Target, SsrA-binding protein: MSKNRKALHDYTVDETVEAGIMLAGSEVKSIRAGRVQLKDAYAMIDDRGECFLHQLHVTEYPNATHFQHAPLRTRKLLLHKEELERLARKVSEKGYTLIPLELYLKNRRIKVKLGLCRGKREYDKRETIKARDEDRDRRRGES

Starting binder, a helical miniprotein of 72 residues: QPETRKEKIERLAEEYAEYFKKNDPDVYEALKEIAEALKEQGMEESFAEPFSDLSDEDLKIYLRIVKIIANQ

The predicted pose of the binder on its target:
Amino acid sequence: MSKNRKALHDYTVDETVEAGIMLAGSEVKSIRAGRVQLKDAYAMIDDRGECFLHQLHVTEYPNATHFQHAPLRTRKLLLHKEELERLARKVSEKGYTLIPLELYLKNRRIKVKLGLCRGKREYDKRETIKARDEDRDRRRGES
Amino acid sequence: QPETRKEKIERLAEEYAEYFKKNDPDVYEALKEIAEALKEQGMEESFAEPFSDLSDEDLKIYLRIVKIIANQ
């Protein structure tokens, strides 16, 4: 299981959808070993209404004979037609980006938790920090 | 008699499908997921494009593996 901690810092997640991902065998092995990085990855829906994941880094699998993958190759995401149509409408709105938030296992299959995301406003981050500082000060005052 | 290129692709695809089924259930399950999506959508071209960095022969073998699994 791999999580995109940078995305949760940088974005507000409005909703999530589970997607399958088309992988070579060498990629399945690398991802299950945790040799994957999500921090720069994003997804786009093309003119045909199909979803592709870009900039997912999957480390090469050692000793591959056939079907070795390029670490940053573009990968097709597997979603139902209705999900693709709904997401396509939403990403056409300004400020929305599709970001992979997590890779996880479901029934032995690697799944992508795909987030419909917007950038965080700067003062929202400031308010979160302020609330934590106030809680810390209150606890110290009680002791 | 030397085998044709098509016969080679078929033979290798059958061997890989059986090898993964027996020895690597995680890879086999990933191939089954692709096979299921292909049956539902029927758009083989969009399934080939993400693997365009494979050699032409490797791509043909890989897609044939998926089709063999789809028929099991």

The target site combines nonpolar surfaces at M22, L78 and F67 with many basic residues, including K29, R32, R108, R109 and K111. Its acidic D46 and E50 lie on either side of R48. Binder helix 2 runs along the basic region, helix 3 covers target M22, and helices 1 and 4 meet the loop carrying target F67.

All structures and outcomes here are computed rather than measured. Each mutant is made from, and compared with, the best design so far, called the incumbent.

## Mutant 1

Q: What follows from V27L, E49G and I61V, in helices 2, 3 and 4?

A: A large predicted loss, with no reliable pose. Binder V27 rests against target G25, V28 and K29, where leucine may fit poorly. Glycine cannot keep the salt bridge to target R48, and valine offers target F67 less surface. Any of these could contribute.

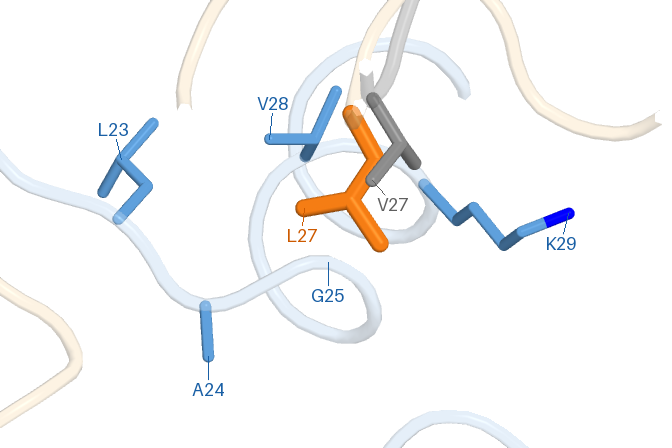
V27L overlaid on the incumbent's pose near target G25, V28 and K29, with the old side chain gray, the new orange and target residues blue. In every panel, a dashed line is a polar contact in that particular model; the discussion ignores those that don't recur across predictions.

## Mutant 2

Q: How do Y16V in helix 1 and Y62S in helix 4 fare?

A: The mutant ranks far worse and cannot be placed confidently. Both tyrosines lie against target F67, and binder Y62 hydrogen-bonds to the target's L23 backbone. The smaller replacements probably cannot reach.

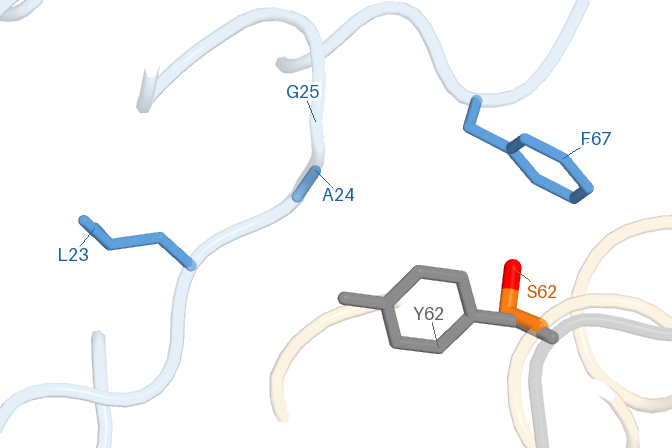
Y62S overlaid on the incumbent's pose near target L23 and F67.

## Mutant 3

Q: What about E29M, E36I and I61T?

A: The modelled interface deteriorates sharply, leaving the pose uncertain. Both helix 2 glutamates form salt bridges with target R109, which nonpolar replacements cannot do. Threonine may also suit target F67 less than isoleucine does.

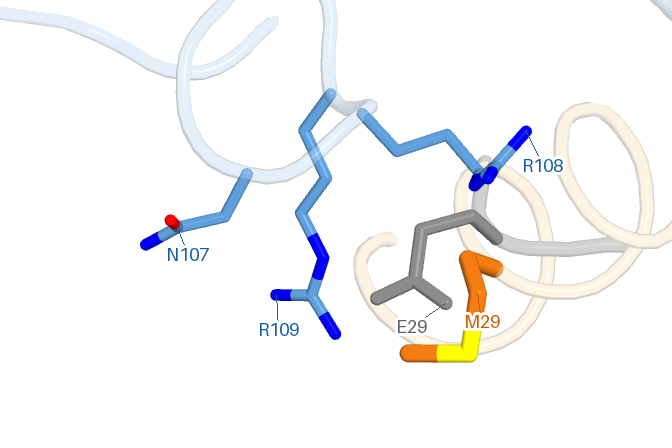
E29M overlaid on the incumbent's pose near target R108 and R109.

## Mutant 4

Q: What do E49R, P50A and D53H do, in helix 3 and the following loop?

A: The modelled interface improves, making this the incumbent. Binder position 49 trades its salt bridge with target R48 for bridges to target D46 and E50, although R48 remains nearby as a like charge. Binder A50 keeps the backbone hydrogen bond to target R73 but loses proline's contact with target K76. Binder H53 settles against target H69 and R73, where aspartate made little contact. The replacements' separate contributions are unknown.

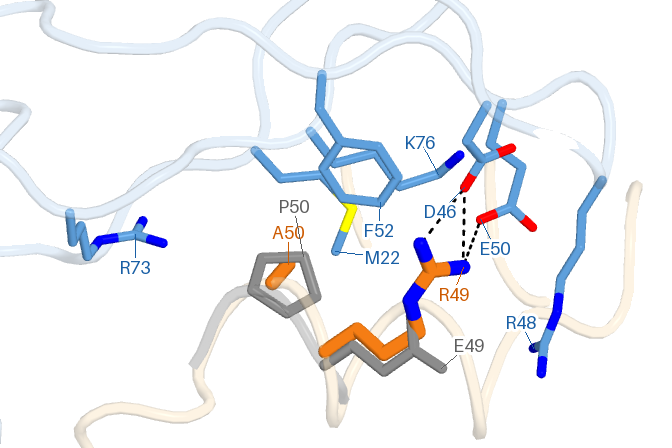
P50A and E49R with target D46, R48, E50 and R73.

## Mutant 5

Q: How does Q41H with D58K compare?

A: It is expected to be a much weaker binder, and its pose is unresolved. Binder Q41 only grazes the target, whereas D58 in helix 4 hydrogen-bonds to target H66, making the charge reversal the likelier cause.

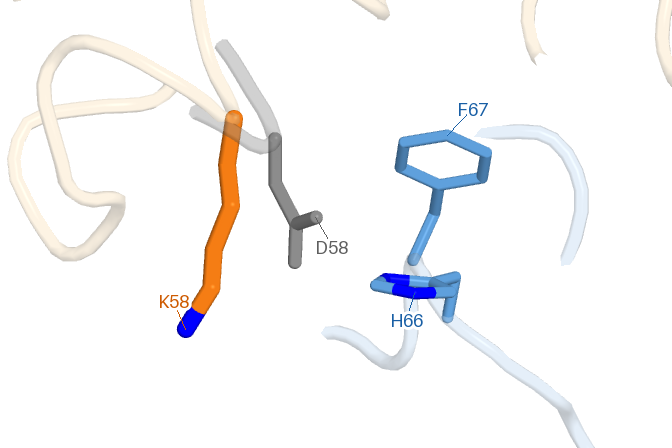
D58K overlaid on the incumbent's pose near target H66 and F67.

## Mutant 6

Q: What comes of V27E, E33W, I34V and D58Y?

A: The predicted loss is large. Binder W33 gives up the salt bridge to target K111 and contact with target L78, while the shorter V34 falls away from target M22. Binder E27 gains hydrogen bonds to the target backbone at G25 and S26, apparently too little compensation. Binder Y58 still touches target H66, but without the hydrogen bond.

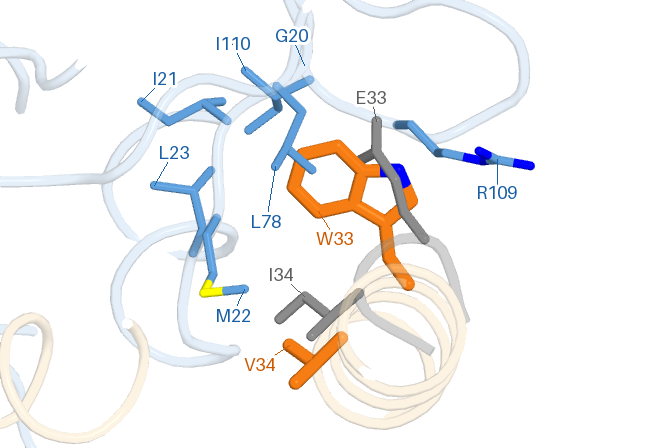
E33W and I34V with target M22, L78 and R109.

## Mutant 7

Q: How do I34M in helix 2 and M54 from the loop replacement L54M fare?

A: The mutant ranks better and becomes the incumbent. Each position keeps its partner, target M22 and F67 respectively, while binder M43 shifts from target K76 to M22. Flexible methionine may mould better to these nonpolar surfaces, though neither replacement is tested alone.

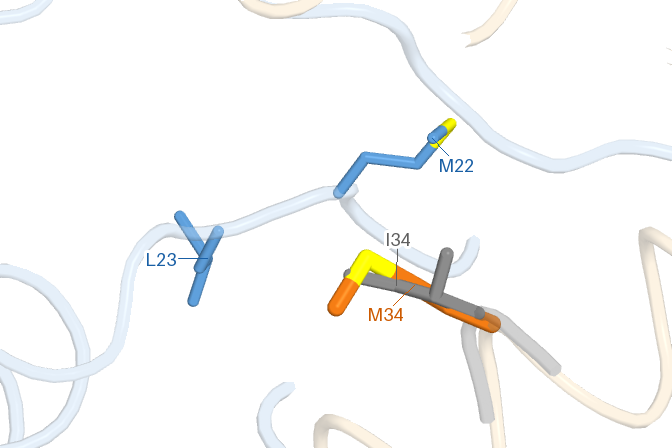
I34M with target M22 and L23.

## Mutant 8

Q: What is the effect of E29R, E36R and F51L?

A: The modelled interface deteriorates greatly, and no dependable pose emerges. The arginines probably repel target R109, the glutamates' partner. In helix 3, leucine replaces a ring that spans target M22, L23, A24 and R73.

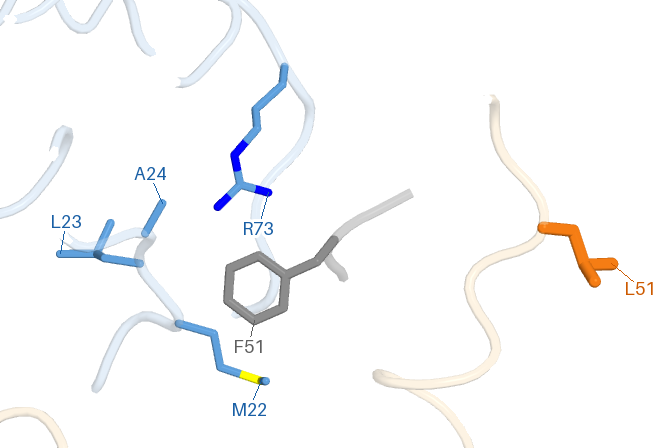
F51L overlaid on the incumbent's pose near target M22, L23, A24 and R73.

## Mutant 9

Q: Where do D24E, M34I and M43L lead?

A: To a large predicted loss, without a trustworthy pose. Binder M34 and M43 both touch target M22, so reshaping them together may spoil the fit. Still, the replacements are conservative and earlier incumbents carry I34, so the contacts do not explain the severity.

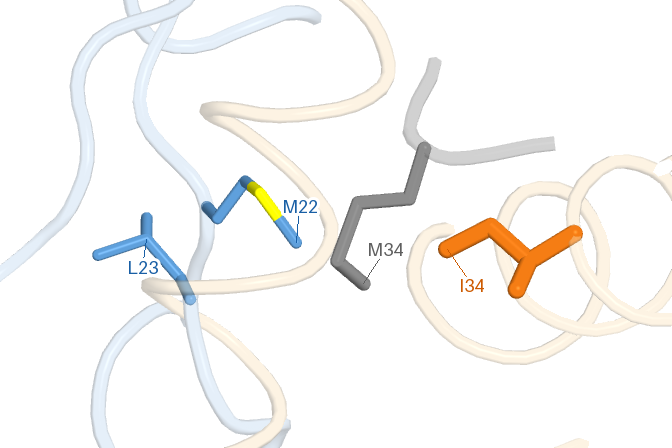
M34I overlaid on the incumbent's pose near target M22 and L23.

## Mutant 10

Q: How does helix 2 respond to D26E, E33A and E40S?

A: This mutant ranks far worse. Binder E26 forms a salt bridge with target K29 instead of R32 and R108, suggesting that length matters as well as charge. Binder A33 loses target K111 and L78. Binder position 40 has little contact to lose.

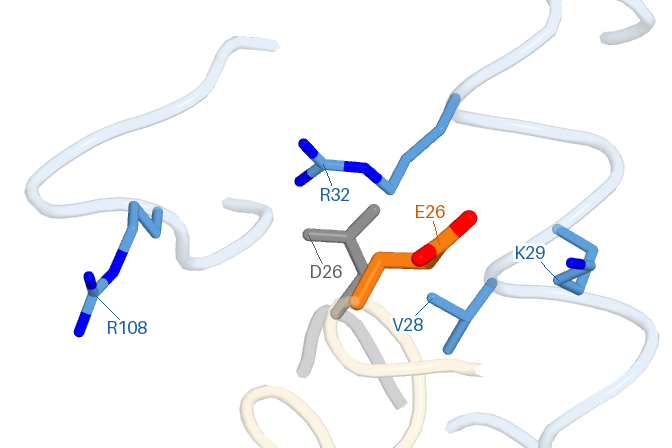
D26E with target K29, R32 and R108.

## Mutant 11

Q: And K32E with E36L, on the same helix?

A: A much weaker binder is expected. Binder position 32 only brushes target R109 either way, but leucine removes position 36's salt bridge to it, a plausible cause. Target R108 also switches its bridge from binder D26 to E29.

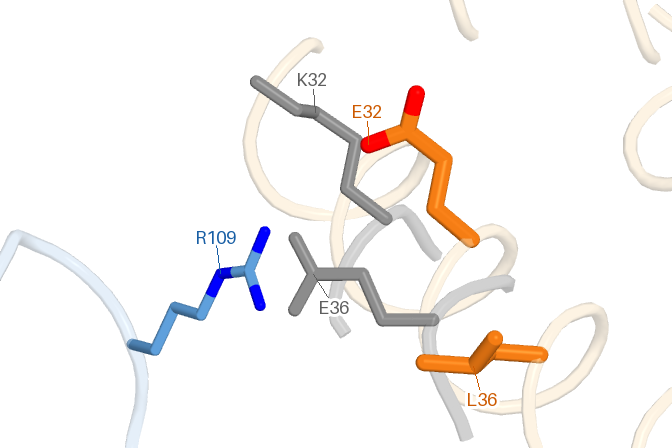
E36L and K32E with target R109.

## Mutant 12

Q: What happens with A30M, E45Q, R49E and Y62L?

A: The modelled interface deteriorates severely, and placement becomes uncertain. Binder E49 would face acidic target D46 and E50, though the starting design tolerates this. Glutamine cannot keep the salt bridge to target R48, and leucine lacks the hydroxyl that bonds to the target's L23 and G25 backbone.

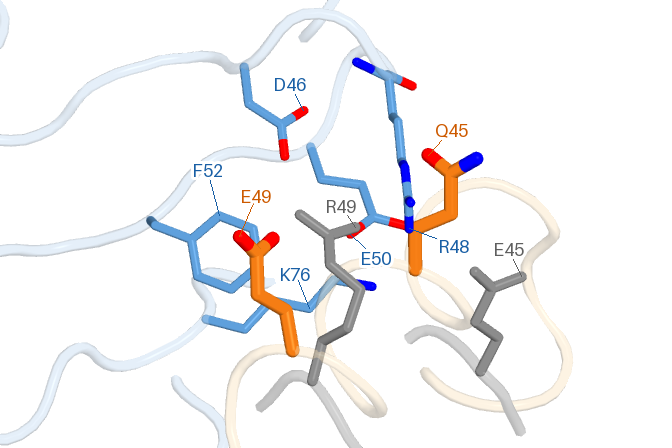
R49E and E45Q overlaid on the incumbent's pose near target D46, R48 and E50.

## Mutant 13

Q: How do E29K, E33D, E45F and S46N compare?

A: They bring a large predicted loss and no convincing pose. Lysine would confront target R109, and the shorter aspartate may miss target K111. The helix 3 replacements alter the partners of target R48 and E50, so the blame may be shared.

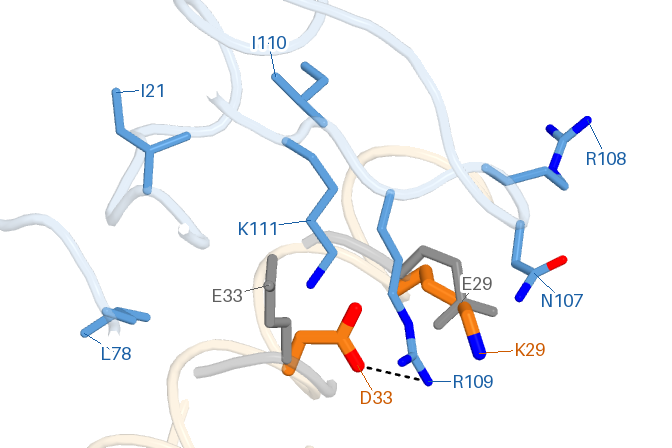
E33D and E29K with target R108, R109 and K111.

## Mutant 14

Q: What follows from P25V, E33Q, R49Q and I61R?

A: The design ranks far worse, with its binding mode unresolved. Neutral glutamines cannot sustain the salt bridges to target K111, D46 and E50, which may matter more than the changes beside target R108 and F67.

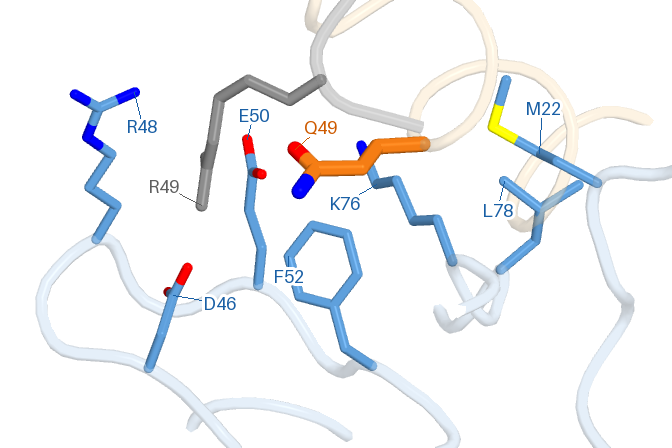
R49Q overlaid on the incumbent's pose near target D46 and E50.

## Mutant 15

Q: What do Y16L and Y62L do?

A: The result is expected to be a far weaker binder. Neither leucine holds a lasting contact, so the tyrosines' packing against target F67 and binder Y62's hydrogen bonds disappear. Nonpolar character alone seems insufficient.

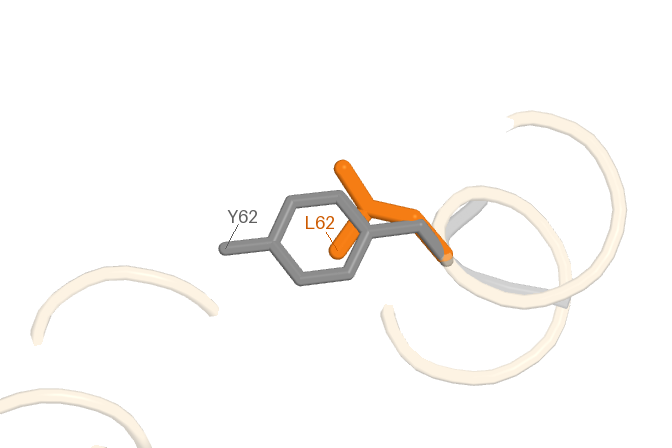
Y62L with the incumbent overlaid on the mutant's pose and no target residue near enough to draw.

## Mutant 16

Q: How do D26T and S46K fare?

A: The modelled interface deteriorates greatly. Binder T26 still touches target R32, but the salt bridges to it and target R108 vanish. Binder K46 loses serine's hydrogen bond to target E50, and binder R49 loses its bridge to target D46.

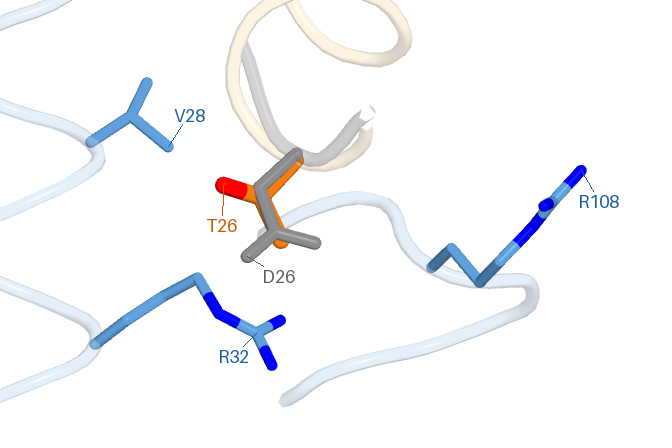
D26T with target R32 and R108.

## Mutant 17

Q: What comes of D24E, M43I, A48R and K60E?

A: A predicted gain, and all are kept. Binder E24 preserves the salt bridge to target K29, and binder I43 stays against target M22. Binder positions 48 and 60 have no stable target contact before or after. The contacts leave the gain unexplained.

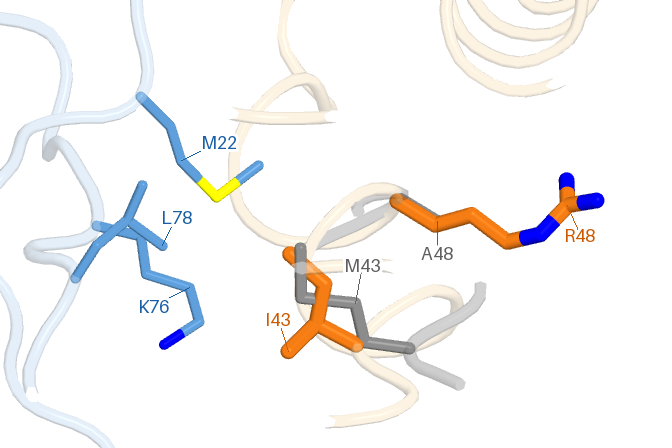
M43I and A48R with target M22, K76 and L78.

## What the target wants

Mutant 17 is the best overall and ranks far better than the start. It carries D24E, I34M, M43I, A48R, E49R, P50A, D53H, L54M and K60E.

Its sequence: QPETRKEKIERLAEEYAEYFKKNEPDVYEALKEMAEALKEQGIEESFRRAFSHMSDEDLEIYLRIVKIIANQ

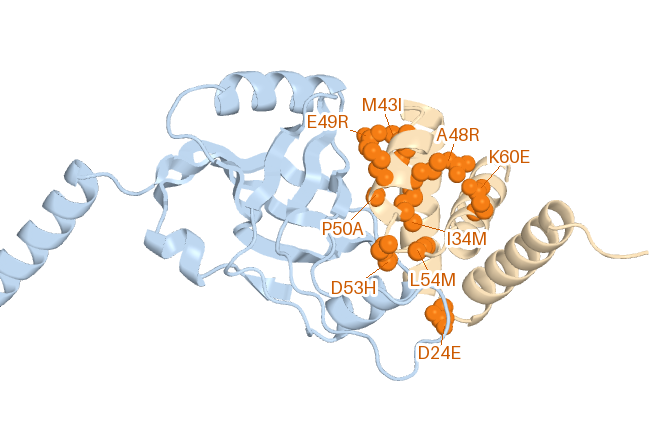
The final complex, with the target pale blue, the binder pale orange and side chains changed from the start as orange spheres.

The predictions favor acidic binder residues along the target's basic region: aspartate at 26, glutamate at 29, 33 and 36, and either at 24. Around target M22 they favor nonpolar side chains, here binder M34, I43, F47 and F51. Target F67 is best served by binder Y16, M54, D58, I61, Y62 and I65, with Y62 also hydrogen-bonding to the target backbone. Binder R49 and H53, introduced alongside A50, add contacts with target E50 and H69.

The predictions argue against neutralizing or reversing the salt-bridging acids of helix 2, shrinking the aromatic residues, or assuming that equal charge means equal fit. Because every mutant combines replacements, these preferences for single positions remain inferences.